# Minibinder design against Deinococcus MutT

The target is the DNA mismatch repair protein MutT from Deinococcus.

Target sequence: MQRVRAILIEKDHVALIHREKMLEGAPVQYYVFPGGGIEAGETPEEGVRREILEELGLEIEVSSLFAELHGQSHEGFFVCKVRGGTFGTGQGPEFSGLGNGTYTPVWVPLSRLADLPVLPEAVKTRLLETHF

Starting binder: QTPLAQAASRRLSPSEPEVIDRLAAGEPAPVTREQIERIMRVLRRLLAHVKRMQREGGDDGDERALLEYLIRTIEIVLERLRAIRRRQ

A model of the two together, with the target as the first chain:
Amino acid sequence: MQRVRAILIEKDHVALIHREKMLEGAPVQYYVFPGGGIEAGETPEEGVRREILEELGLEIEVSSLFAELHGQSHEGFFVCKVRGGTFGTGQGPEFSGLGNGTYTPVWVPLSRLADLPVLPEAVKTRLLETHF
Amino acid sequence: QTPLAQAASRRLSPSEPEVIDRLAAGEPAPVTREQIERIMRVLRRLLAHVKRMQREGGDDGDERALLEYLIRTIEIVLERLRAIRRRQ
């Protein structure tokens, strides 16, 4: 497993990262799950805890593996619970290689997920089929 | 509005991004032959650009997810437009 992501649900909201980038002169926005690459010597759980503290400013407990994807990299998505910290106090990545972009942690109502461009679509779909 | 409709919108007429959204969702979309040709031309250009970005891009995982989505969705919409055109 090379990358890890968190499924964080609190009060019927899921924590996502809102991204906005310029592509072919058009602004494109989408949402991704918070997370990133596992570092040398980390377990997947250690990696997701570190990434969520860095990106969201949250301390979390990792509960279970929710999904795995085997695209260009092996990526795991873990159900997590918030144990502390203050949402939005992390340091996220700045702009991407696509030019100017934004990175904004947000709580999104689960009731809105079907209407939002949340990626990867397979994980979004599984989340919509799951009761929490 | 899907990220594909967003990315294509500057080169389309005001109603055409909705055609993309409907076809991406597998829904019927009334469309003229002129609209089919315009949308296909824009999407082929975008597909080539996105494929080049995927080959040349670094390991930005969030960007990679967007590019994989765009490639897959463009190919789906193009095939559906070709099917509609064959019936006209």

All structures and binding changes described here are predictions, and none has been measured.

## Helix 4 of the binder

In round 1, the binder bearing Leu66Met is predicted to engage the target less tightly than the parent sequence does. Leu66 rests against the target's Tyr30. Methionine also reaches target Leu23 and Leu119, and binder Asp59 gains a backbone hydrogen bond with target Arg3. These additions do not explain the loss, though a flexible chain may fit less well than compact, branched leucine. Leu66 stays.

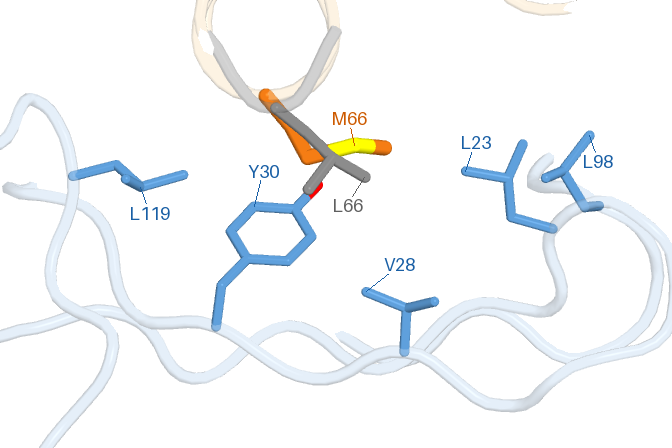
Leu66Met near target Leu23, Tyr30 and Leu119, with the old side chain gray, the new one orange and target residues blue. In every panel, a dashed line is a polar contact in that particular model; the text counts only contacts that most of the models share.

In round 2, the model suggests that Tyr69His leaves affinity about where it was. Tyrosine lies against the target's Leu119 and Glu121, while the smaller histidine ring keeps only Leu119. Binder Leu46 also leaves target Glu24. Neither lost contact seems to contribute much, and the edit is set aside.

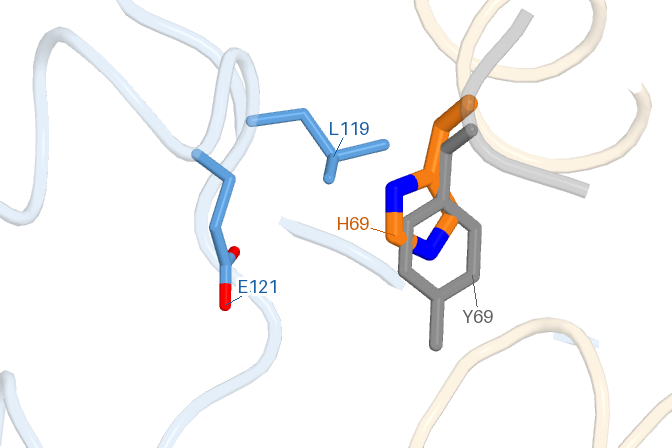
Tyr69His beside target Leu119 and Glu121.

Round 3 tries Arg72Asn, with which the binder appears in the model to bind just as tightly. Short, neutral asparagine gives up arginine's salt bridge to the target's Glu121 and finds no lasting partner. The ion pair may be worth little because water competes for both charges. Arg72 is retained.

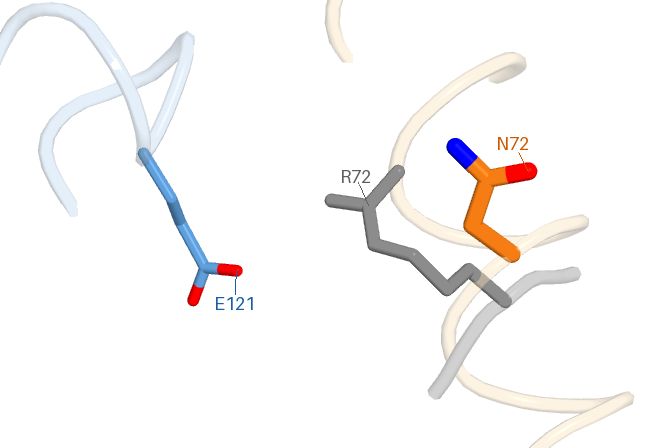
Arg72Asn near target Glu121.

Once Leu70Pro is introduced in round 4, the design is predicted to become a much weaker binder. Leu70 only grazes the target's Leu23, yet with proline the whole binder shifts. Its Arg10 loses contact with target Ala26, and its Leu46 and His49 lose their interactions with Glu24, while Pro3 and Arg45 find new contacts. Proline lacks the backbone NH that a helix needs, so it probably distorts helix 4. The edit is rejected.

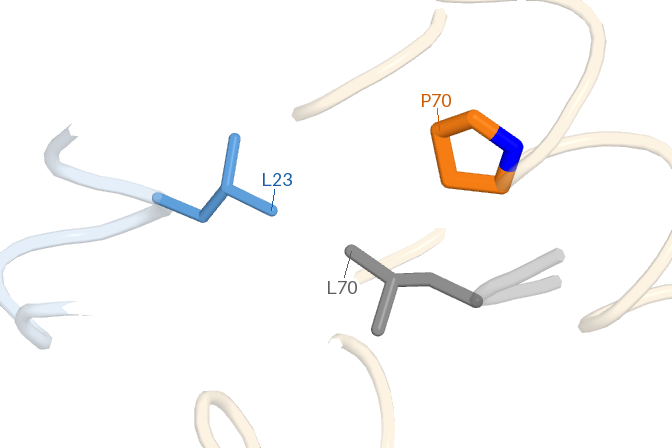
Leu70Pro near target Leu23.

In round 5, the Glu63Ala variant's predicted affinity is maintained. Glutamate only brushes the target's Lys21 and Tyr30, whereas alanine settles against Lys21. Binder Leu46 again leaves target Glu24. The acid group seems to add little here, and the parent sequence is unchanged.

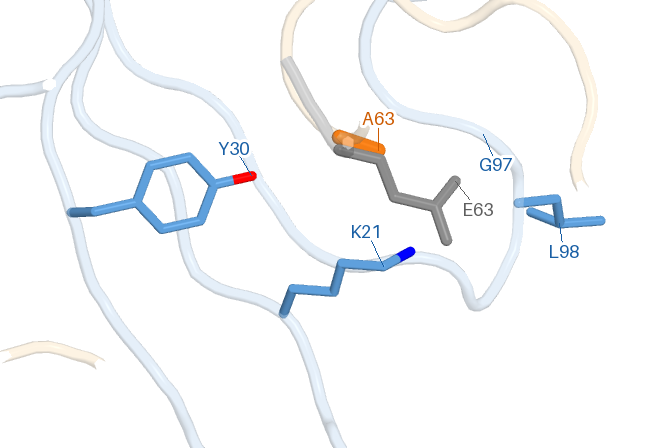
Glu63Ala near target Lys21 and Tyr30.

## Helices 1 and 3 of the binder

In round 6, the binder bearing Gln6His is expected to engage the target about as tightly as the parent sequence does. Gln6, in helix 1, leans on the target's Val28 and hydrogen-bonds to the backbone of Gln29. Histidine merely skims Ala26, Pro27 and Val28. New packing of binder Ala7 on target Leu23, and of binder Leu66 on Val28, may compensate. Gln6 stays.

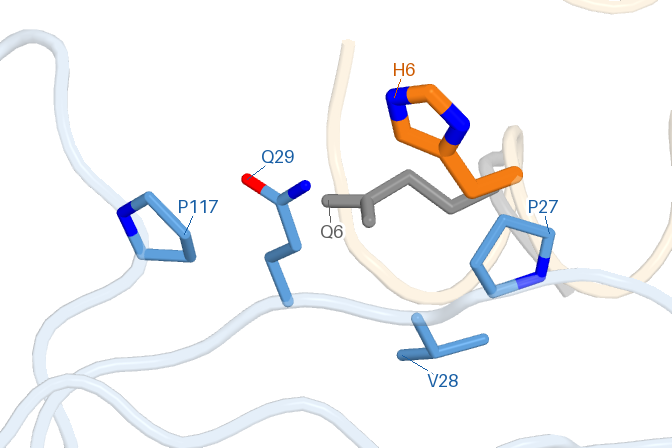
Gln6His beside target Pro27, Val28 and Gln29.

For round 7, the model suggests that Met53Glu leaves affinity higher than before. Methionine, in helix 3, lies against the target's Leu23, while glutamate forms a salt bridge with Lys21. Binder Glu63 now also packs against Lys21 and Leu66 against target Val28, although Leu46 leaves Glu24. An acid plausibly suits this spot beside a lysine, but the gain may owe something to the neighbouring adjustments. Met53Glu enters the parent sequence.

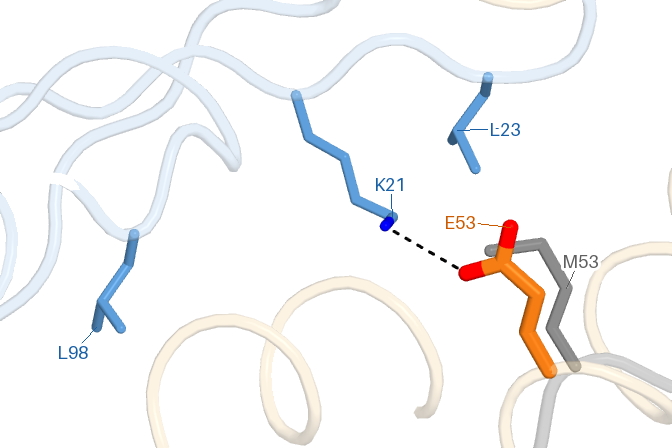
Met53Glu near target Lys21 and Leu23.

## The target's strand and loop from Lys21 to Ala26

With Glu63Gln in round 8, the binder appears in the model to hold the target just as tightly. In the current parent sequence, Glu63 both packs and forms a salt bridge with the target's Lys21. Glutamine keeps the packing and substitutes a hydrogen bond, and binder Glu68 settles against target Gln72. As with alanine, the charge seems dispensable. The edit is not adopted.

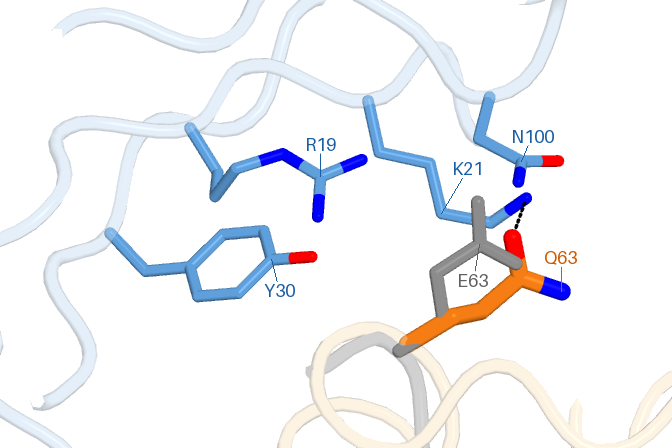
Glu63Gln near target Arg19, Lys21 and Tyr30.

Once Arg11Asn is introduced in round 9, the design is predicted to be neither a tighter nor a weaker binder. Arg11, in the loop after helix 1, forms a salt bridge with the target's Glu24, and asparagine makes no stable contact. A charge pair between two loops may be too mobile to count for much. Arg11 remains.

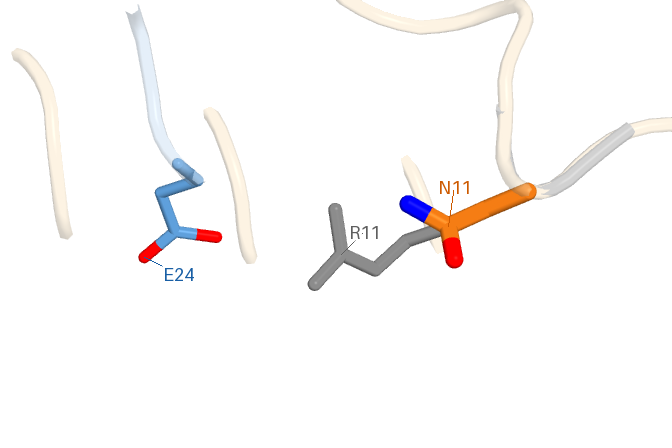
Arg11Asn near target Glu24.

In round 10, the Arg10Leu variant's computed affinity holds steady. Arg10 lies along the target's Gly25 and Ala26 and hydrogen-bonds to the Gly25 backbone. Leucine covers the same residues but cannot make that bond, which therefore looks unnecessary. The parent sequence keeps arginine.

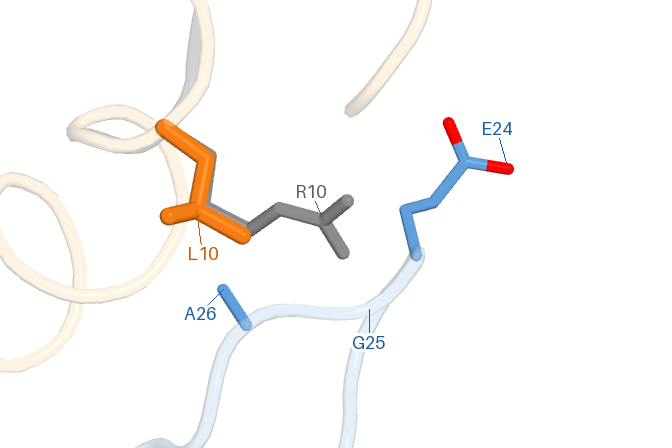
Arg10Leu beside target Glu24, Gly25 and Ala26.

In round 11, the binder bearing Glu63Tyr is predicted to engage the target as tightly as the parent sequence does. Tyrosine packs against the target's Lys21 without glutamate's salt bridge. Binder Glu53 also loses its bridge to Lys21 and Leu66 moves off that lysine, while Glu68 gains packing on target Gln72. The ring may offset these losses, but the result cautions against treating the Glu53 bridge as essential. Glu63 stays.

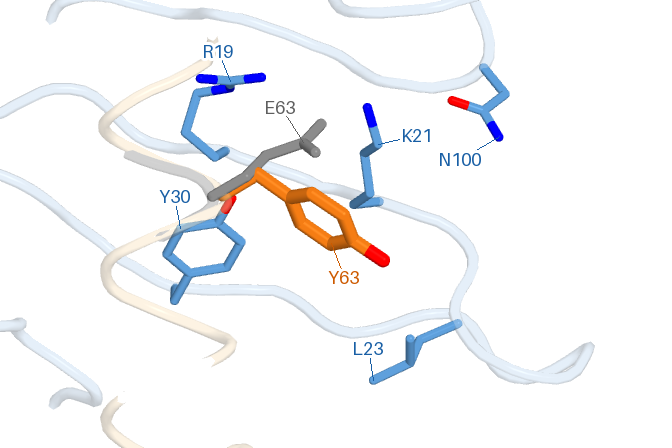
Glu63Tyr near target Lys21, Leu23 and Tyr30.

For round 12, the model suggests that His49Gln leaves affinity essentially unchanged. Both side chains rest against the target's Glu24 from helix 3. They are polar and of similar reach, which probably makes them interchangeable here. The edit is not carried forward.

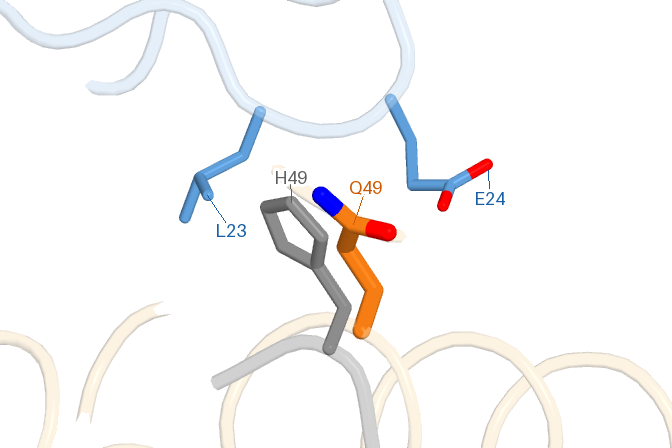
His49Gln beside target Leu23 and Glu24.

## The target's Tyr30 patch and adjoining loop

With Leu66Phe in round 13, the binder appears in the model to bind far less tightly. Leu66 by now sits among the target's Lys21, Val28, Tyr30 and Leu119, and phenylalanine loses Val28. Binder Asp62 also parts from target Arg19 and Val32, gaining a salt bridge to Arg3, and Glu63 stops packing on Lys21. New packing by binder Pro3 and Glu68 does not make up for this. The rigid ring probably fits leucine's space poorly and displaces its neighbours. The edit is rejected.

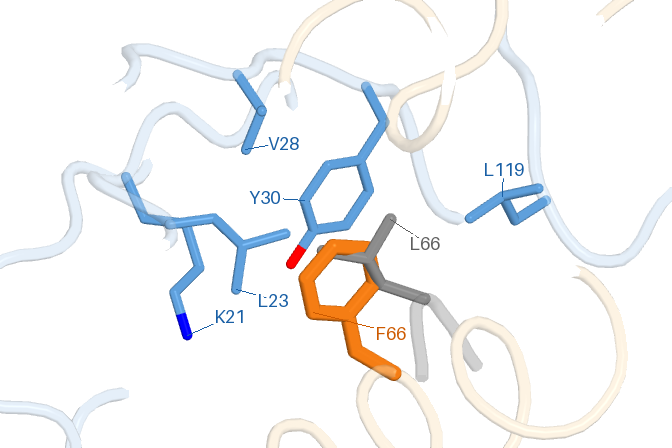
Leu66Phe among target Lys21, Val28, Tyr30 and Leu119.

Once Pro3Phe is introduced in round 14, the design is expected to become a weaker binder. Pro3, in helix 1, rests on the target's Pro117. Phenylalanine extends to Tyr30, Val118 and Leu119 as well, and binder Glu63 and Glu68 gain polar contacts with target Arg19 and Gln72, respectively. The contacts do not account for the decline, although proline may help by setting the start of the helix. Pro3 stays.

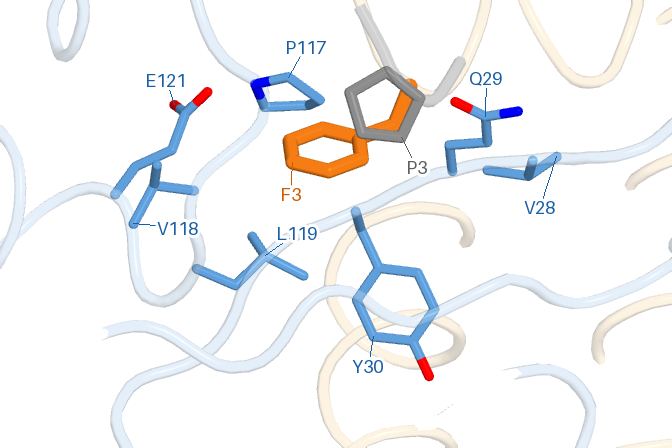
Pro3Phe near target Tyr30, Pro117, Val118 and Leu119.

In round 15, the Arg10Ala variant's predicted affinity is maintained. Alanine gives up both the hydrogen bond to the target's Gly25 and the packing on Gly25 and Ala26. Together with the leucine result, this suggests that the side chain contributes little. The parent sequence is unchanged.

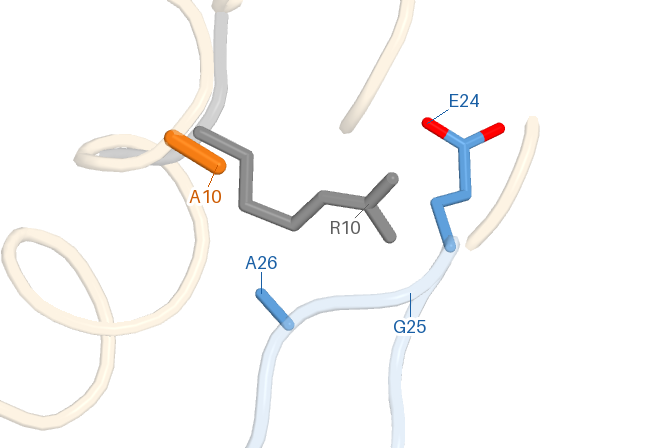
Arg10Ala near target Glu24, Gly25 and Ala26.

## Helix 4 against the target's Gln72, Tyr30 and Pro120

In round 16, the binder bearing Glu68His is computed to engage the target about as tightly as the parent sequence does. Glutamate accepts a hydrogen bond from the backbone of the target's Gln72, whereas histidine only grazes that residue. This bond to a loop seems expendable. Glu68 is retained.

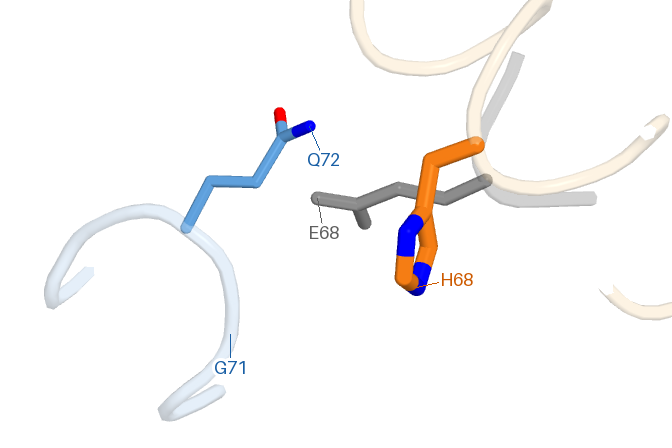
Glu68His beside target Gly71 and Gln72.

For round 17, the model suggests that Leu66Lys leaves affinity lower than before. Lysine keeps the target's Tyr30 but loses Lys21, Val28 and Leu119. Binder Glu53 and Glu63 both lose their salt bridges to Lys21, while Glu63 hydrogen-bonds to Tyr30 and Leu46 meets target Leu23. A positive charge is probably unwelcome in a largely nonpolar patch beside another lysine. As with methionine and phenylalanine, leucine seems the better fit, and it stays.

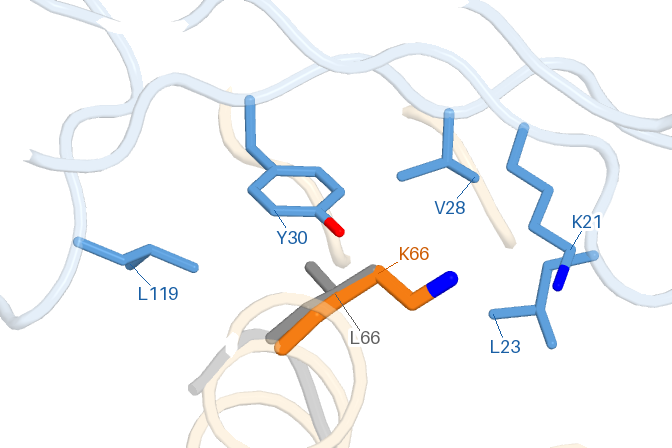
Leu66Lys among target Lys21, Val28, Tyr30 and Leu119.

With Ala65Leu in round 18, the binder appears in the model to bind the target more tightly. Alanine scarcely reaches the target's Leu119, while leucine packs against Pro120, and binder Glu68 settles onto target Gln72. That Glu68 contact also arose in rounds without a gain, so the likelier cause is leucine filling spare nonpolar space beside the proline ring. The edit is carried forward.

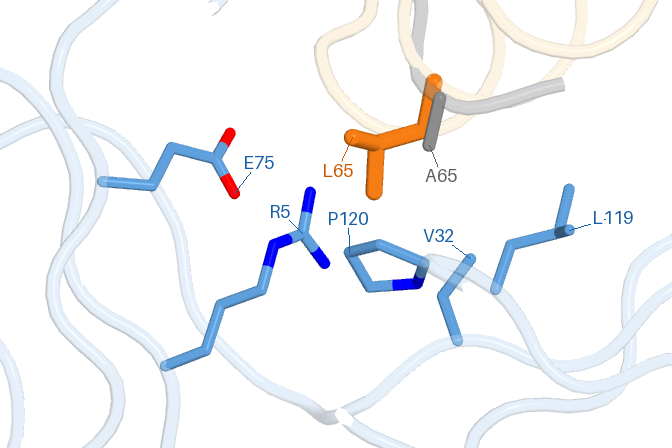
Ala65Leu near target Val32, Leu119 and Pro120.

## The resulting design

The best design carries Met53Glu and Ala65Leu. It is predicted to bind far better than the starting binder, and its interface is modelled with confidence.

Final binder: QTPLAQAASRRLSPSEPEVIDRLAAGEPAPVTREQIERIMRVLRRLLAHVKREQREGGDDGDERLLLEYLIRTIEIVLERLRAIRRRQ

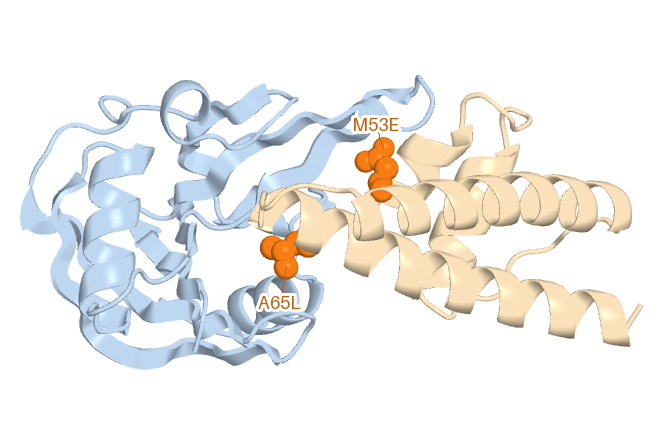
The final complex, with the target pale blue, the binder pale orange and the side chains that differ from the start shown as orange spheres.

## What the target wants from a binder

The predictions favor an intact helix 4 carrying well-fitted aliphatic side chains. Binder Leu66 sits among the target's Lys21, Val28, Tyr30 and Leu119, and Leu65 reaches Pro120. Next to them, Tyr69 covers target Leu119 and Glu121, though histidine serves about as well. In helix 1, proline is preferred to phenylalanine at position 3, against target Pro117.

They also favor acids facing the target's basic residues, with glutamate preferred to methionine at binder position 53, near Lys21. In the final model, binder Asp60 pairs with target Arg19 and Asp62 with Arg5 and Arg19, although neither aspartate is tested by an edit. Binder positions 6, 10, 11, 49, 63, 68 and 72 tolerate the single replacements tried, even where a hydrogen bond or salt bridge is lost.

The predictions argue against proline at binder position 70 and against methionine, phenylalanine or lysine at 66. They also give no reason to add contacts for their own sake, since Leu66Met and Pro3Phe each touch more of the target yet are predicted to bind less tightly.